The starting design was an 88-residue minibinder that set its second and third helices against a largely helical face of the target, an N-acetyltransferase from Vibrionaceae. All structures and binding outcomes described here came from computation, and none was measured.

Target sequence: MEIEYKVNHPITVNQYITLVNKSALSEHRPTDNEATVKGMLENSNLIVTAWVDDQLVGIARSMTDFHYCCYLSDLAVDESVQSMGIDKYLILVTAESMVDGCKIVLLSDQKEGGYYSKMGFKEQNRAWVLTDISELVLP

Starting design: GEEVRRELQAFADEVQGRLERGEDVSEADAKRLVRLTQKQLLRVSQPIAYRFLDAVTEKAPAIQQAESNEERKAALRKFIAVVKELLQ

Structure prediction before any mutation:
Amino acid sequence: MEIEYKVNHPITVNQYITLVNKSALSEHRPTDNEATVKGMLENSNLIVTAWVDDQLVGIARSMTDFHYCCYLSDLAVDESVQSMGIDKYLILVTAESMVDGCKIVLLSDQKEGGYYSKMGFKEQNRAWVLTDISELVLP
Amino acid sequence: GEEVRRELQAFADEVQGRLERGEDVSEADAKRLVRLTQKQLLRVSQPIAYRFLDAVTEKAPAIQQAESNEERKAALRKFIAVVKELLQ
Repeated sequence: MEIEYKVNHPITVNQYITLVNKSALSEHRPTDNEATVKGMLENSNLIVTAWVDDQLVGIARSMTDFHYCCYLSDLAVDESVQSMGIDKYLILVTAESMVDGCKIVLLSDQKEGGYYSKMGFKEQNRAWVLTDISELVLP
Repeated sequence: GEEVRRELQAFADEVQGRLERGEDVSEADAKRLVRLTQKQLLRVSQPIAYRFLDAVTEKAPAIQQAESNEERKAALRKFIAVVKELLQ
């Protein structure tokens, strides 16, 4: 089985949703909201995809300045091919698409911490999230 | 392509030589070795890349986490064995 990796190759909303629903990421992304998915795909500037023939089997979707910080928002691999190292390869291609030393940042489910730690990610306890803009404290 | 392979070979040989002579290897040089190896994985056939992907990603953290030259040298000896096998 030959896997082809592509950088910024267009994918459809349906291809994205189909892949995510066949992956461990399915419960953490708004795949029932096609307008949001379209926005995610159109406004991410570094998307690395993995293909078996014409079928999308993996994605690393990032927003990056290419020089300093890359936010890796999605890392998803089709369950049928998960034990083949595609996730690690997607990360390596992501890194190769940027200047050496650009940091890759992600937010993970707490139970996934061991997985990312084994790949060399360092856990950081400095993330802050404003879930709802109405909660912003104003003077 | 082959330019990355030749650069990796030459640098791995240099680092190995330093280790054999009991010389220190800087953190920057150790990171360069790891990065060149990662670049090479993207330039070999996929069967070869997958054979070594786990070994490269498993051993690199020990180099990055080393707190002394002795720890770094020990981690590098294990890592270079993987690099040499990848290059043949």

On binder helix 2, Leu42 lay against target Tyr89, Leu92, Val93 and Glu96, and Gln38 met target Leu92. Binder Arg35, Lys39 and Arg43 formed salt bridges with an acidic patch made of target Glu96 and Asp100.

On binder helix 3, Gln46 hydrogen-bonded to the backbone of target Ile3. Binder Tyr50 hydrogen-bonded to target Tyr5 and covered Ile3, Met84, Gly85 and Tyr89. Binder Leu53 rested on target Gly85 and Lys88, and Asp54 paired with that lysine.

Each trial mutated the binder and was compared with the reference, the best design up to that point.

## Trial 1: position 46

With glutamine 46 changed to asparagine, binding was predicted to be far poorer. The glutamine had reached the backbone of target Ile3, whereas the mutant could not be placed reliably on the target. Asparagine carries the same amide on a shorter arm and may have fallen short, though that alone need not explain so large a loss.

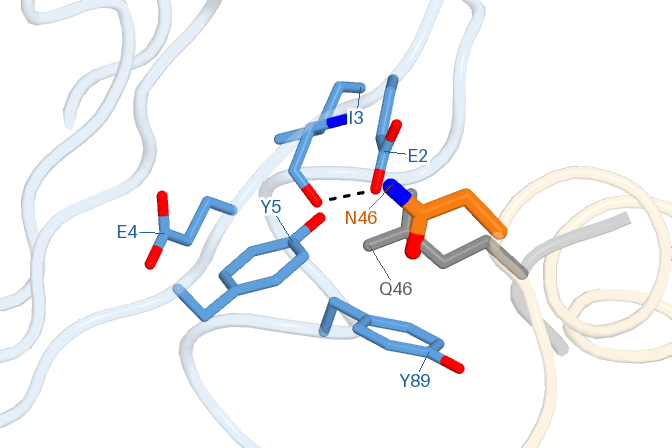
Glutamine 46 to asparagine near target Ile3, Tyr5 and Tyr89, with the old side chain gray, the new one orange and target residues blue. Dashes in these pictures mark polar contacts in a single prediction; the discussion ignores those that don't recur across predictions.

## Trial 2: positions 39 and 42

Predicted binding after lysine 39 to isoleucine and leucine 42 to phenylalanine was far worse than that of the reference. No dependable complex emerged. Isoleucine could not replace the salt bridge to target Asp100, and phenylalanine may have crowded target Tyr89 and Leu92. The two effects could not be separated.

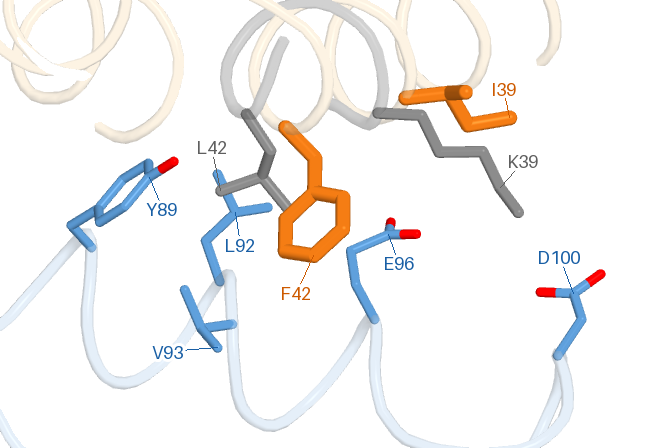
Lysine 39 to isoleucine and leucine 42 to phenylalanine, with target Tyr89, Leu92, Val93, Glu96 and Asp100.

## Trial 3: positions 41 and 57

Leucine 41 to isoleucine, together with threonine 57 to phenylalanine, gave the target a tighter partner in the model. Either residue at 41 only grazed target Tyr89 and Leu92. On helix 3, Thr57 had hardly reached the target, but Phe57 settled against its Lys88, Leu92 and Met119. Binder Tyr50 also gained contact with target Tyr5 and left Met84. Burying the ring plausibly helped, although neither mutation was tested alone. Both were carried forward.

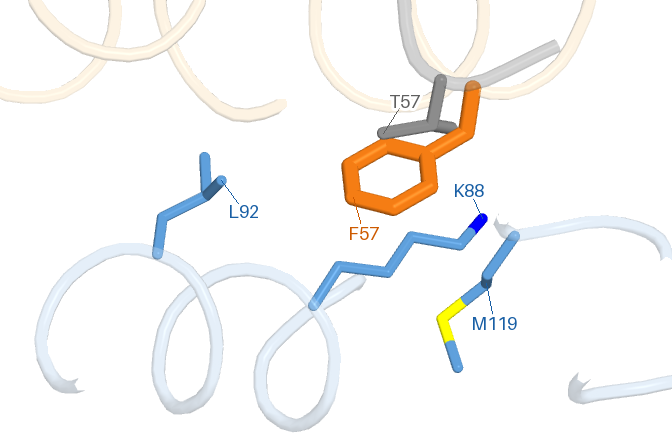
Threonine 57 to phenylalanine, with target Lys88, Leu92 and Met119.

## Trial 4: position 57

On changing phenylalanine 57 to lysine, computed binding dropped sharply. The ring's contacts with target Lys88, Leu92 and Met119 gave way to an uncertain placement of the whole binder. A positive charge probably suited neither this greasy patch nor the neighbouring target lysine.

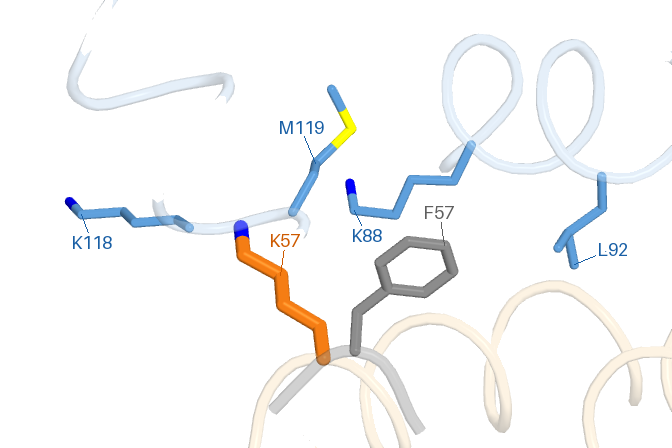
Phenylalanine 57 to lysine, with target Lys88, Leu92, Lys118 and Met119.

## Trial 5: position 46

With glutamine 46 changed to valine, binding was expected to be poorer. Valine touched target Tyr5, but its side chain could not hydrogen-bond to the Ile3 backbone. Added nonpolar contacts from binder Ala49 and Tyr50 apparently did not make up for that bond.

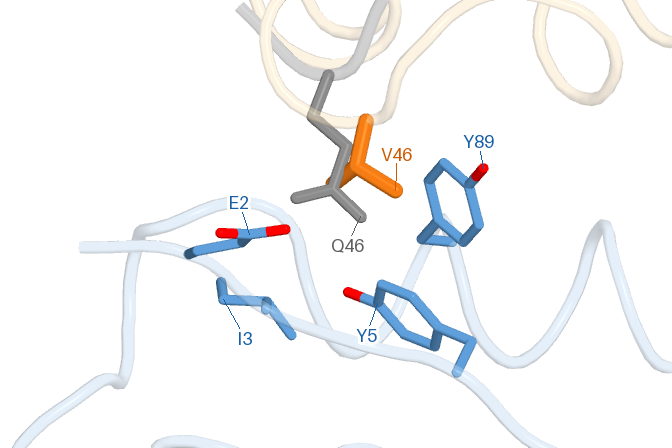
Glutamine 46 to valine, with target Glu2, Ile3, Tyr5 and Tyr89.

## Trial 6: position 53

Modelled binding after leucine 53 to isoleucine was better than that of the reference. In the reference, the leucine lay on target Gly85 and Tyr89. Isoleucine met Lys88, Tyr89 and Leu92 instead, and binder Ile41 also closed on target Leu92. Branching nearer the backbone seems to have fitted the same nonpolar bulk more snugly against the target helix. The mutation was kept.

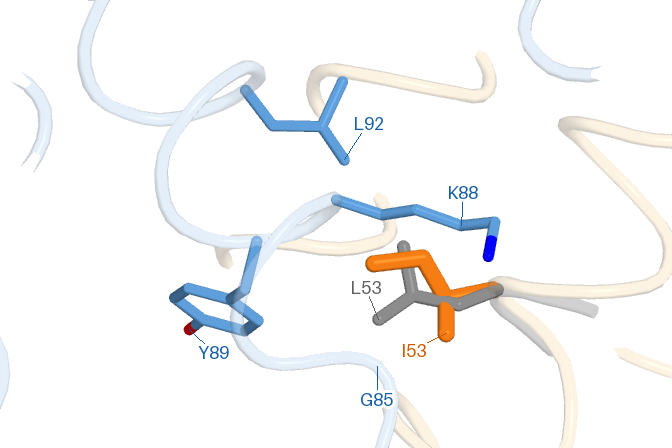
Leucine 53 to isoleucine, with target Gly85, Lys88, Tyr89 and Leu92.

## Trial 7: position 42

Leucine 42 to histidine made the binder a much looser predicted partner. The leucine had nestled among target Tyr89, Leu92, Val93 and Glu96, while the histidine variant found no convincing position. A flat, polar ring was probably a poor match for this mostly nonpolar surface.

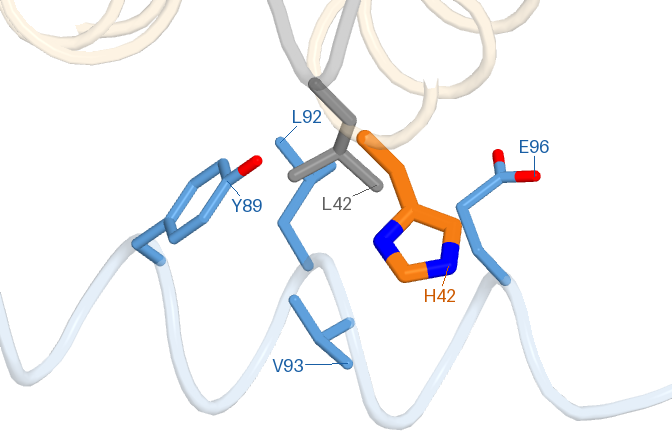
Leucine 42 to histidine, with target Tyr89, Leu92, Val93 and Glu96.

## Trial 8: position 42

When leucine 42 became isoleucine, computed binding stayed about level. Isoleucine lost target Val93 but retained Tyr89, Leu92 and Glu96, suggesting that an aliphatic side chain of the same size was enough. The reference kept its leucine.

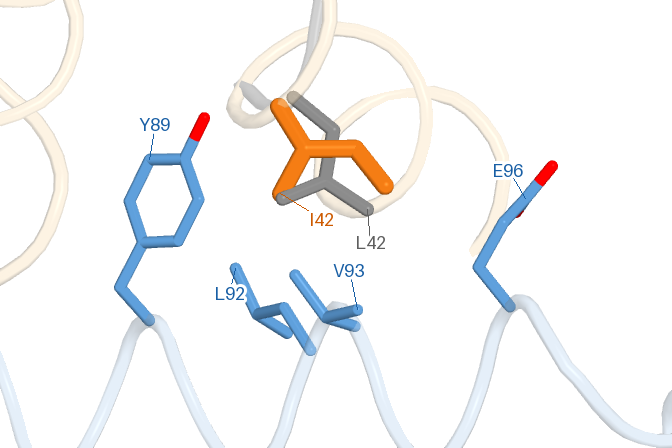
Leucine 42 to isoleucine, with target Tyr89, Leu92, Val93 and Glu96.

## Trial 9: position 42

With leucine 42 changed to proline, binding was predicted to be much poorer. The complex could no longer be modelled with confidence. Proline lacks both leucine's reach toward target Tyr89 and Leu92 and a backbone NH, so it may have removed packing and distorted helix 2 at once.

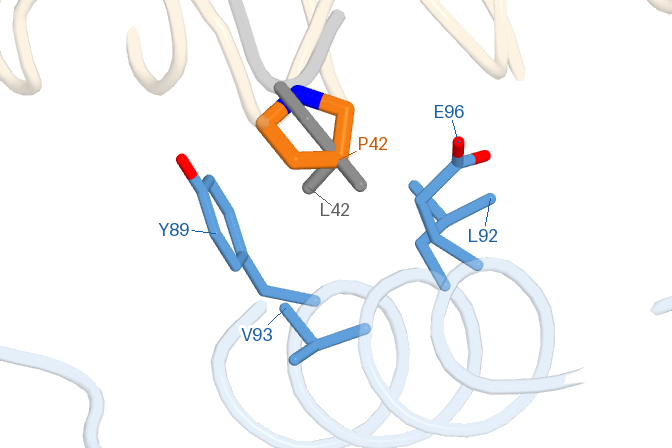
Leucine 42 to proline, with target Tyr89, Leu92, Val93 and Glu96.

## Trial 10: position 57

Expected binding after phenylalanine 57 to tyrosine fell below that of the reference. The ring still met target Lys88 and Met119 but lost Leu92, perhaps shifting to accommodate its polar hydroxyl. A new hydrogen bond from binder Arg35 to the backbone of target Ala95 did not offset the change.

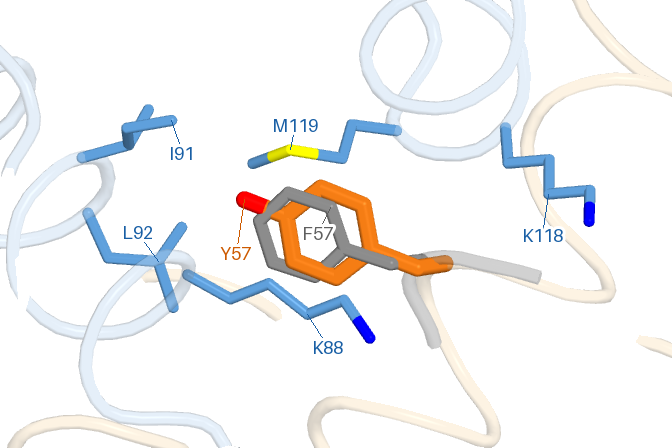
Phenylalanine 57 to tyrosine, with target Lys88, Ile91, Leu92, Lys118 and Met119.

## Trial 11: position 43

Arginine 43 to lysine left the target with an essentially unchanged partner in the model. The arginine's salt bridge to target Glu96 disappeared, and lysine formed nothing lasting in its place. That bridge may have been dispensable because binder Arg35 also paired with Glu96. Arg43 stayed in the reference.

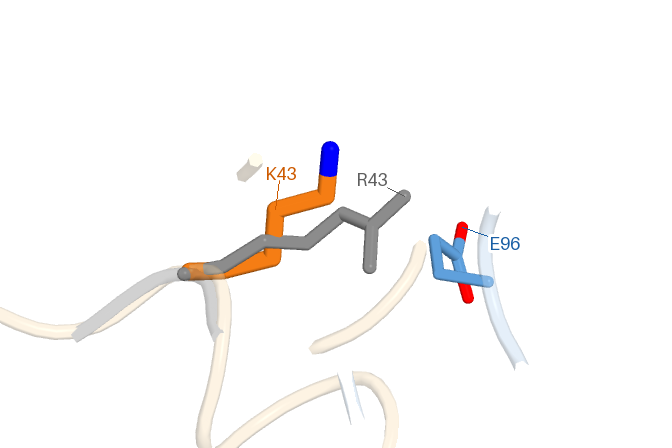
Arginine 43 to lysine, with target Glu96.

## Trial 12: position 61

On changing proline 61 to valine, predicted binding rose sharply. The proline had rested on target Gly120, and valine merely brushed the stretch from Ser117 to Gly120, so its own contacts did not explain the gain. One turn further along helix 3, however, binder Gln64 now hydrogen-bonded to the backbone of target Gly120 and lay against Lys122. Removing the proline may have relaxed the helix and brought Gln64 into reach. Val61 joined the reference.

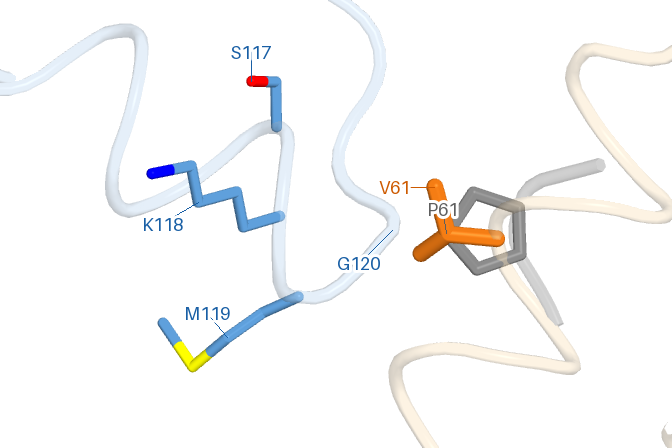
Proline 61 to valine, with target Ser117, Lys118, Met119 and Gly120.

## Trial 13: position 49

With alanine 49 changed to tyrosine, binding was computed to be poorer. The alanine, on helix 3, had only skimmed target Tyr89. The new ring lay against target Tyr5 and Tyr89 and hydrogen-bonded to Tyr5, but binder Tyr50 lost those very interactions. The two tyrosines appeared to compete for one site.

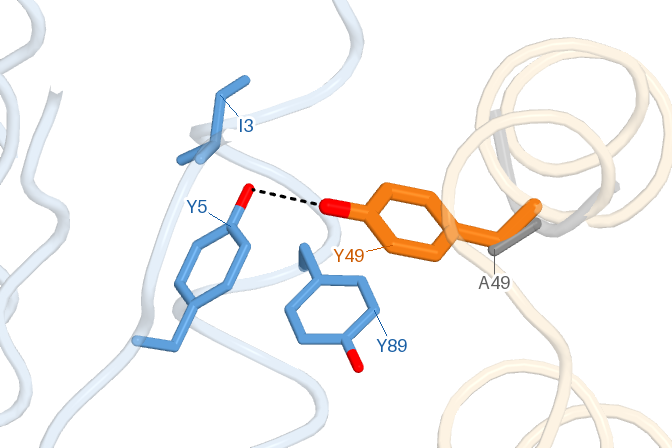
Alanine 49 to tyrosine, with target Ile3, Tyr5 and Tyr89.

## Trial 14: position 18

Predicted binding after arginine 18 to lysine was on par with that of the reference. This helix 1 position lay away from the target with either residue, and the charge was conserved. The mutation was not kept.

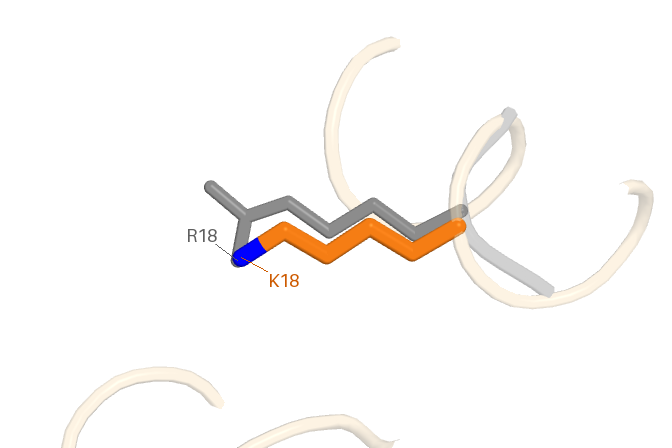
Arginine 18 to lysine, with no target residue close enough to draw.

## Trial 15: position 28

Alanine 28 to lysine made the binder neither a tighter nor a looser partner in the model. Although on helix 2, neither residue engaged the target, so the added charge presumably faced solvent. The reference retained alanine.

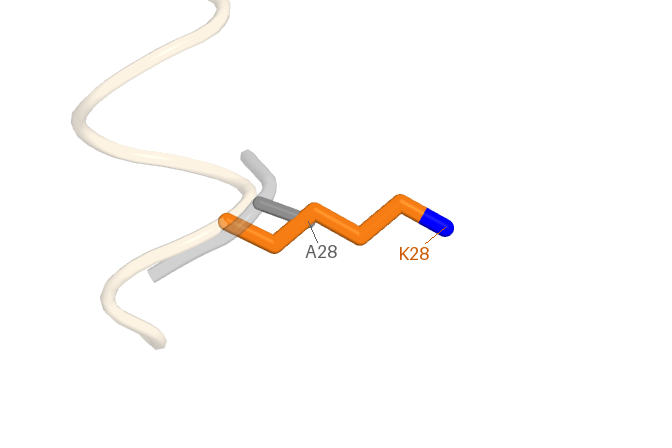
Alanine 28 to lysine, with no target residue near enough to show.

## Trial 16: position 42

When leucine 42 to isoleucine was tried again, now alongside Val61, computed binding held roughly steady. As before, isoleucine gave up target Val93 and kept Tyr89, Leu92 and Glu96. Binder Tyr50 picked up target Met84 without evident benefit, and Leu42 remained.

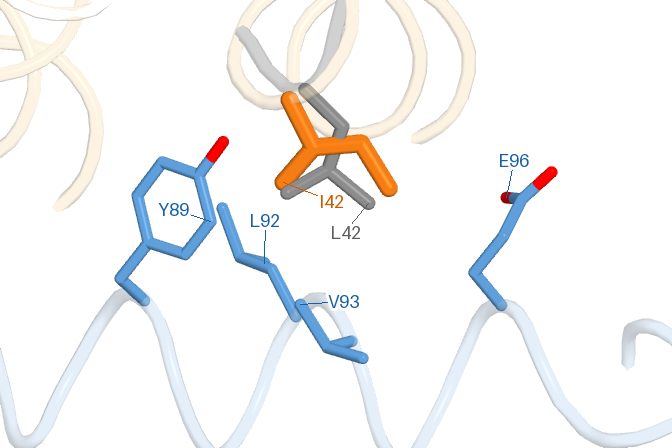
Leucine 42 to isoleucine, beside target Tyr89, Leu92, Val93 and Glu96.

## Trial 17: position 57

With phenylalanine 57 changed to aspartate, binding was expected to be far poorer. Aspartate formed a salt bridge with target Lys88 and still touched Met119, but lost Leu92. Even a complementary charge seemed a poor exchange for the ring's nonpolar surface.

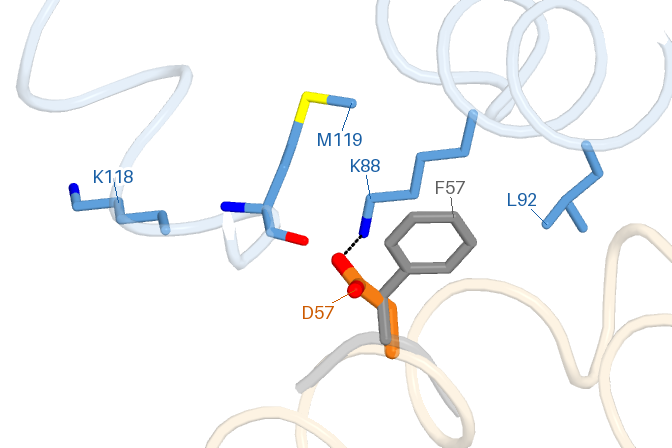
Phenylalanine 57 to aspartate, with target Lys88, Leu92, Lys118 and Met119.

## Trial 18: position 53

Modelled binding after isoleucine 53 to tryptophan was much worse than that of the reference. Isoleucine had fitted against target Lys88, Tyr89 and Leu92, whereas no trustworthy arrangement was found with tryptophan. Its double ring was probably too large for the space between the helices.

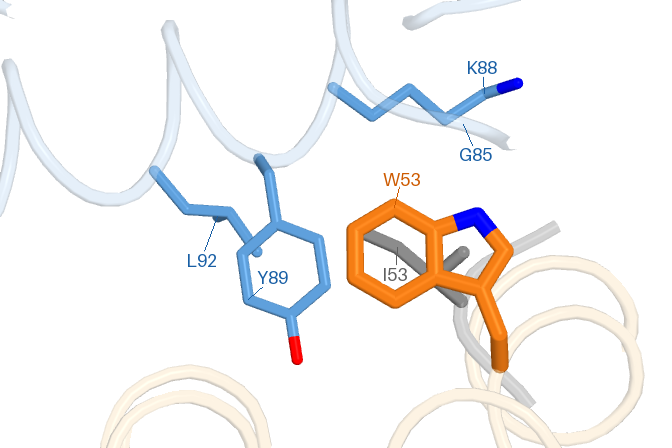
Isoleucine 53 to tryptophan, with target Gly85, Lys88, Tyr89 and Leu92.

## Trial 19: positions 43 and 46

Arginine 43 to tyrosine, combined with glutamine 46 to arginine, gave the target a looser predicted partner. Tyr43 made only glancing contact with target Glu96 in place of a salt bridge. Arg46 abandoned the target Ile3 backbone, lying against Tyr5 and Tyr89 and hydrogen-bonding to the latter. Earlier trials made position 46 the likelier cause, but neither mutation was isolated.

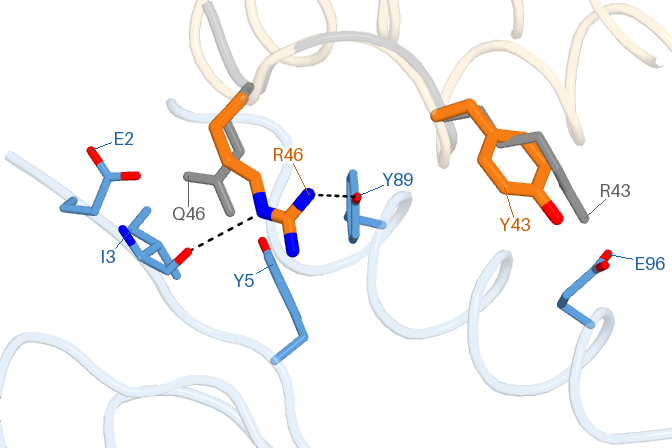
Arginine 43 to tyrosine and glutamine 46 to arginine, with target Glu2, Ile3, Tyr5, Tyr89 and Glu96.

## The final design

The best design came from trial 12 and carried leucine 41 to isoleucine, leucine 53 to isoleucine, threonine 57 to phenylalanine and proline 61 to valine. It was predicted to bind far better than the starting design, with a confidently modelled interface.

Final sequence: GEEVRRELQAFADEVQGRLERGEDVSEADAKRLVRLTQKQILRVSQPIAYRFIDAVFEKAVAIQQAESNEERKAALRKFIAVVKELLQ

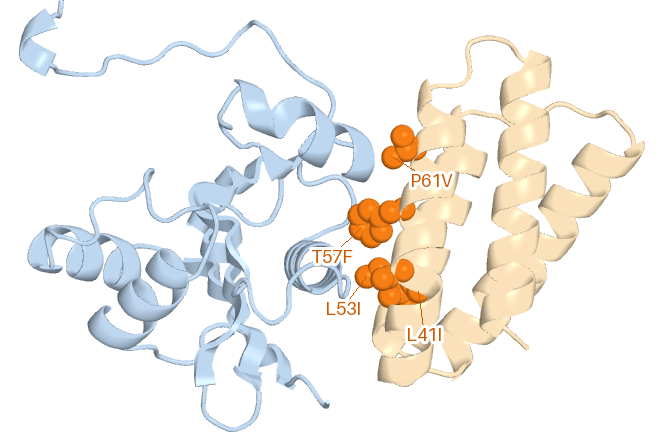
The final complex, with the target pale blue, the binder pale orange and side chains that differ from the start as orange spheres.

## What the target wanted

The predictions favored a nonpolar core over target Lys88, Tyr89, Leu92 and Met119. That meant leucine or isoleucine at binder position 42, isoleucine at 53 and phenylalanine at 57. They disfavored histidine or proline at 42, tryptophan at 53, and a charge or an added hydroxyl at 57.

At the edges, they favored binder Gln46 reaching the backbone of target Ile3, and valine over proline at 61, with binder Gln64 reaching the backbone of target Gly120. Alanine was preferred to tyrosine at 49, apparently leaving target Tyr5 and Tyr89 to binder Tyr50.

Binder Arg35 and Lys39 faced target Glu96 and Asp100, and binder Asp54 faced target Lys88, though none of these was tested alone. Lysine was tolerated at binder positions 18, 28 and 43 but brought no predicted gain.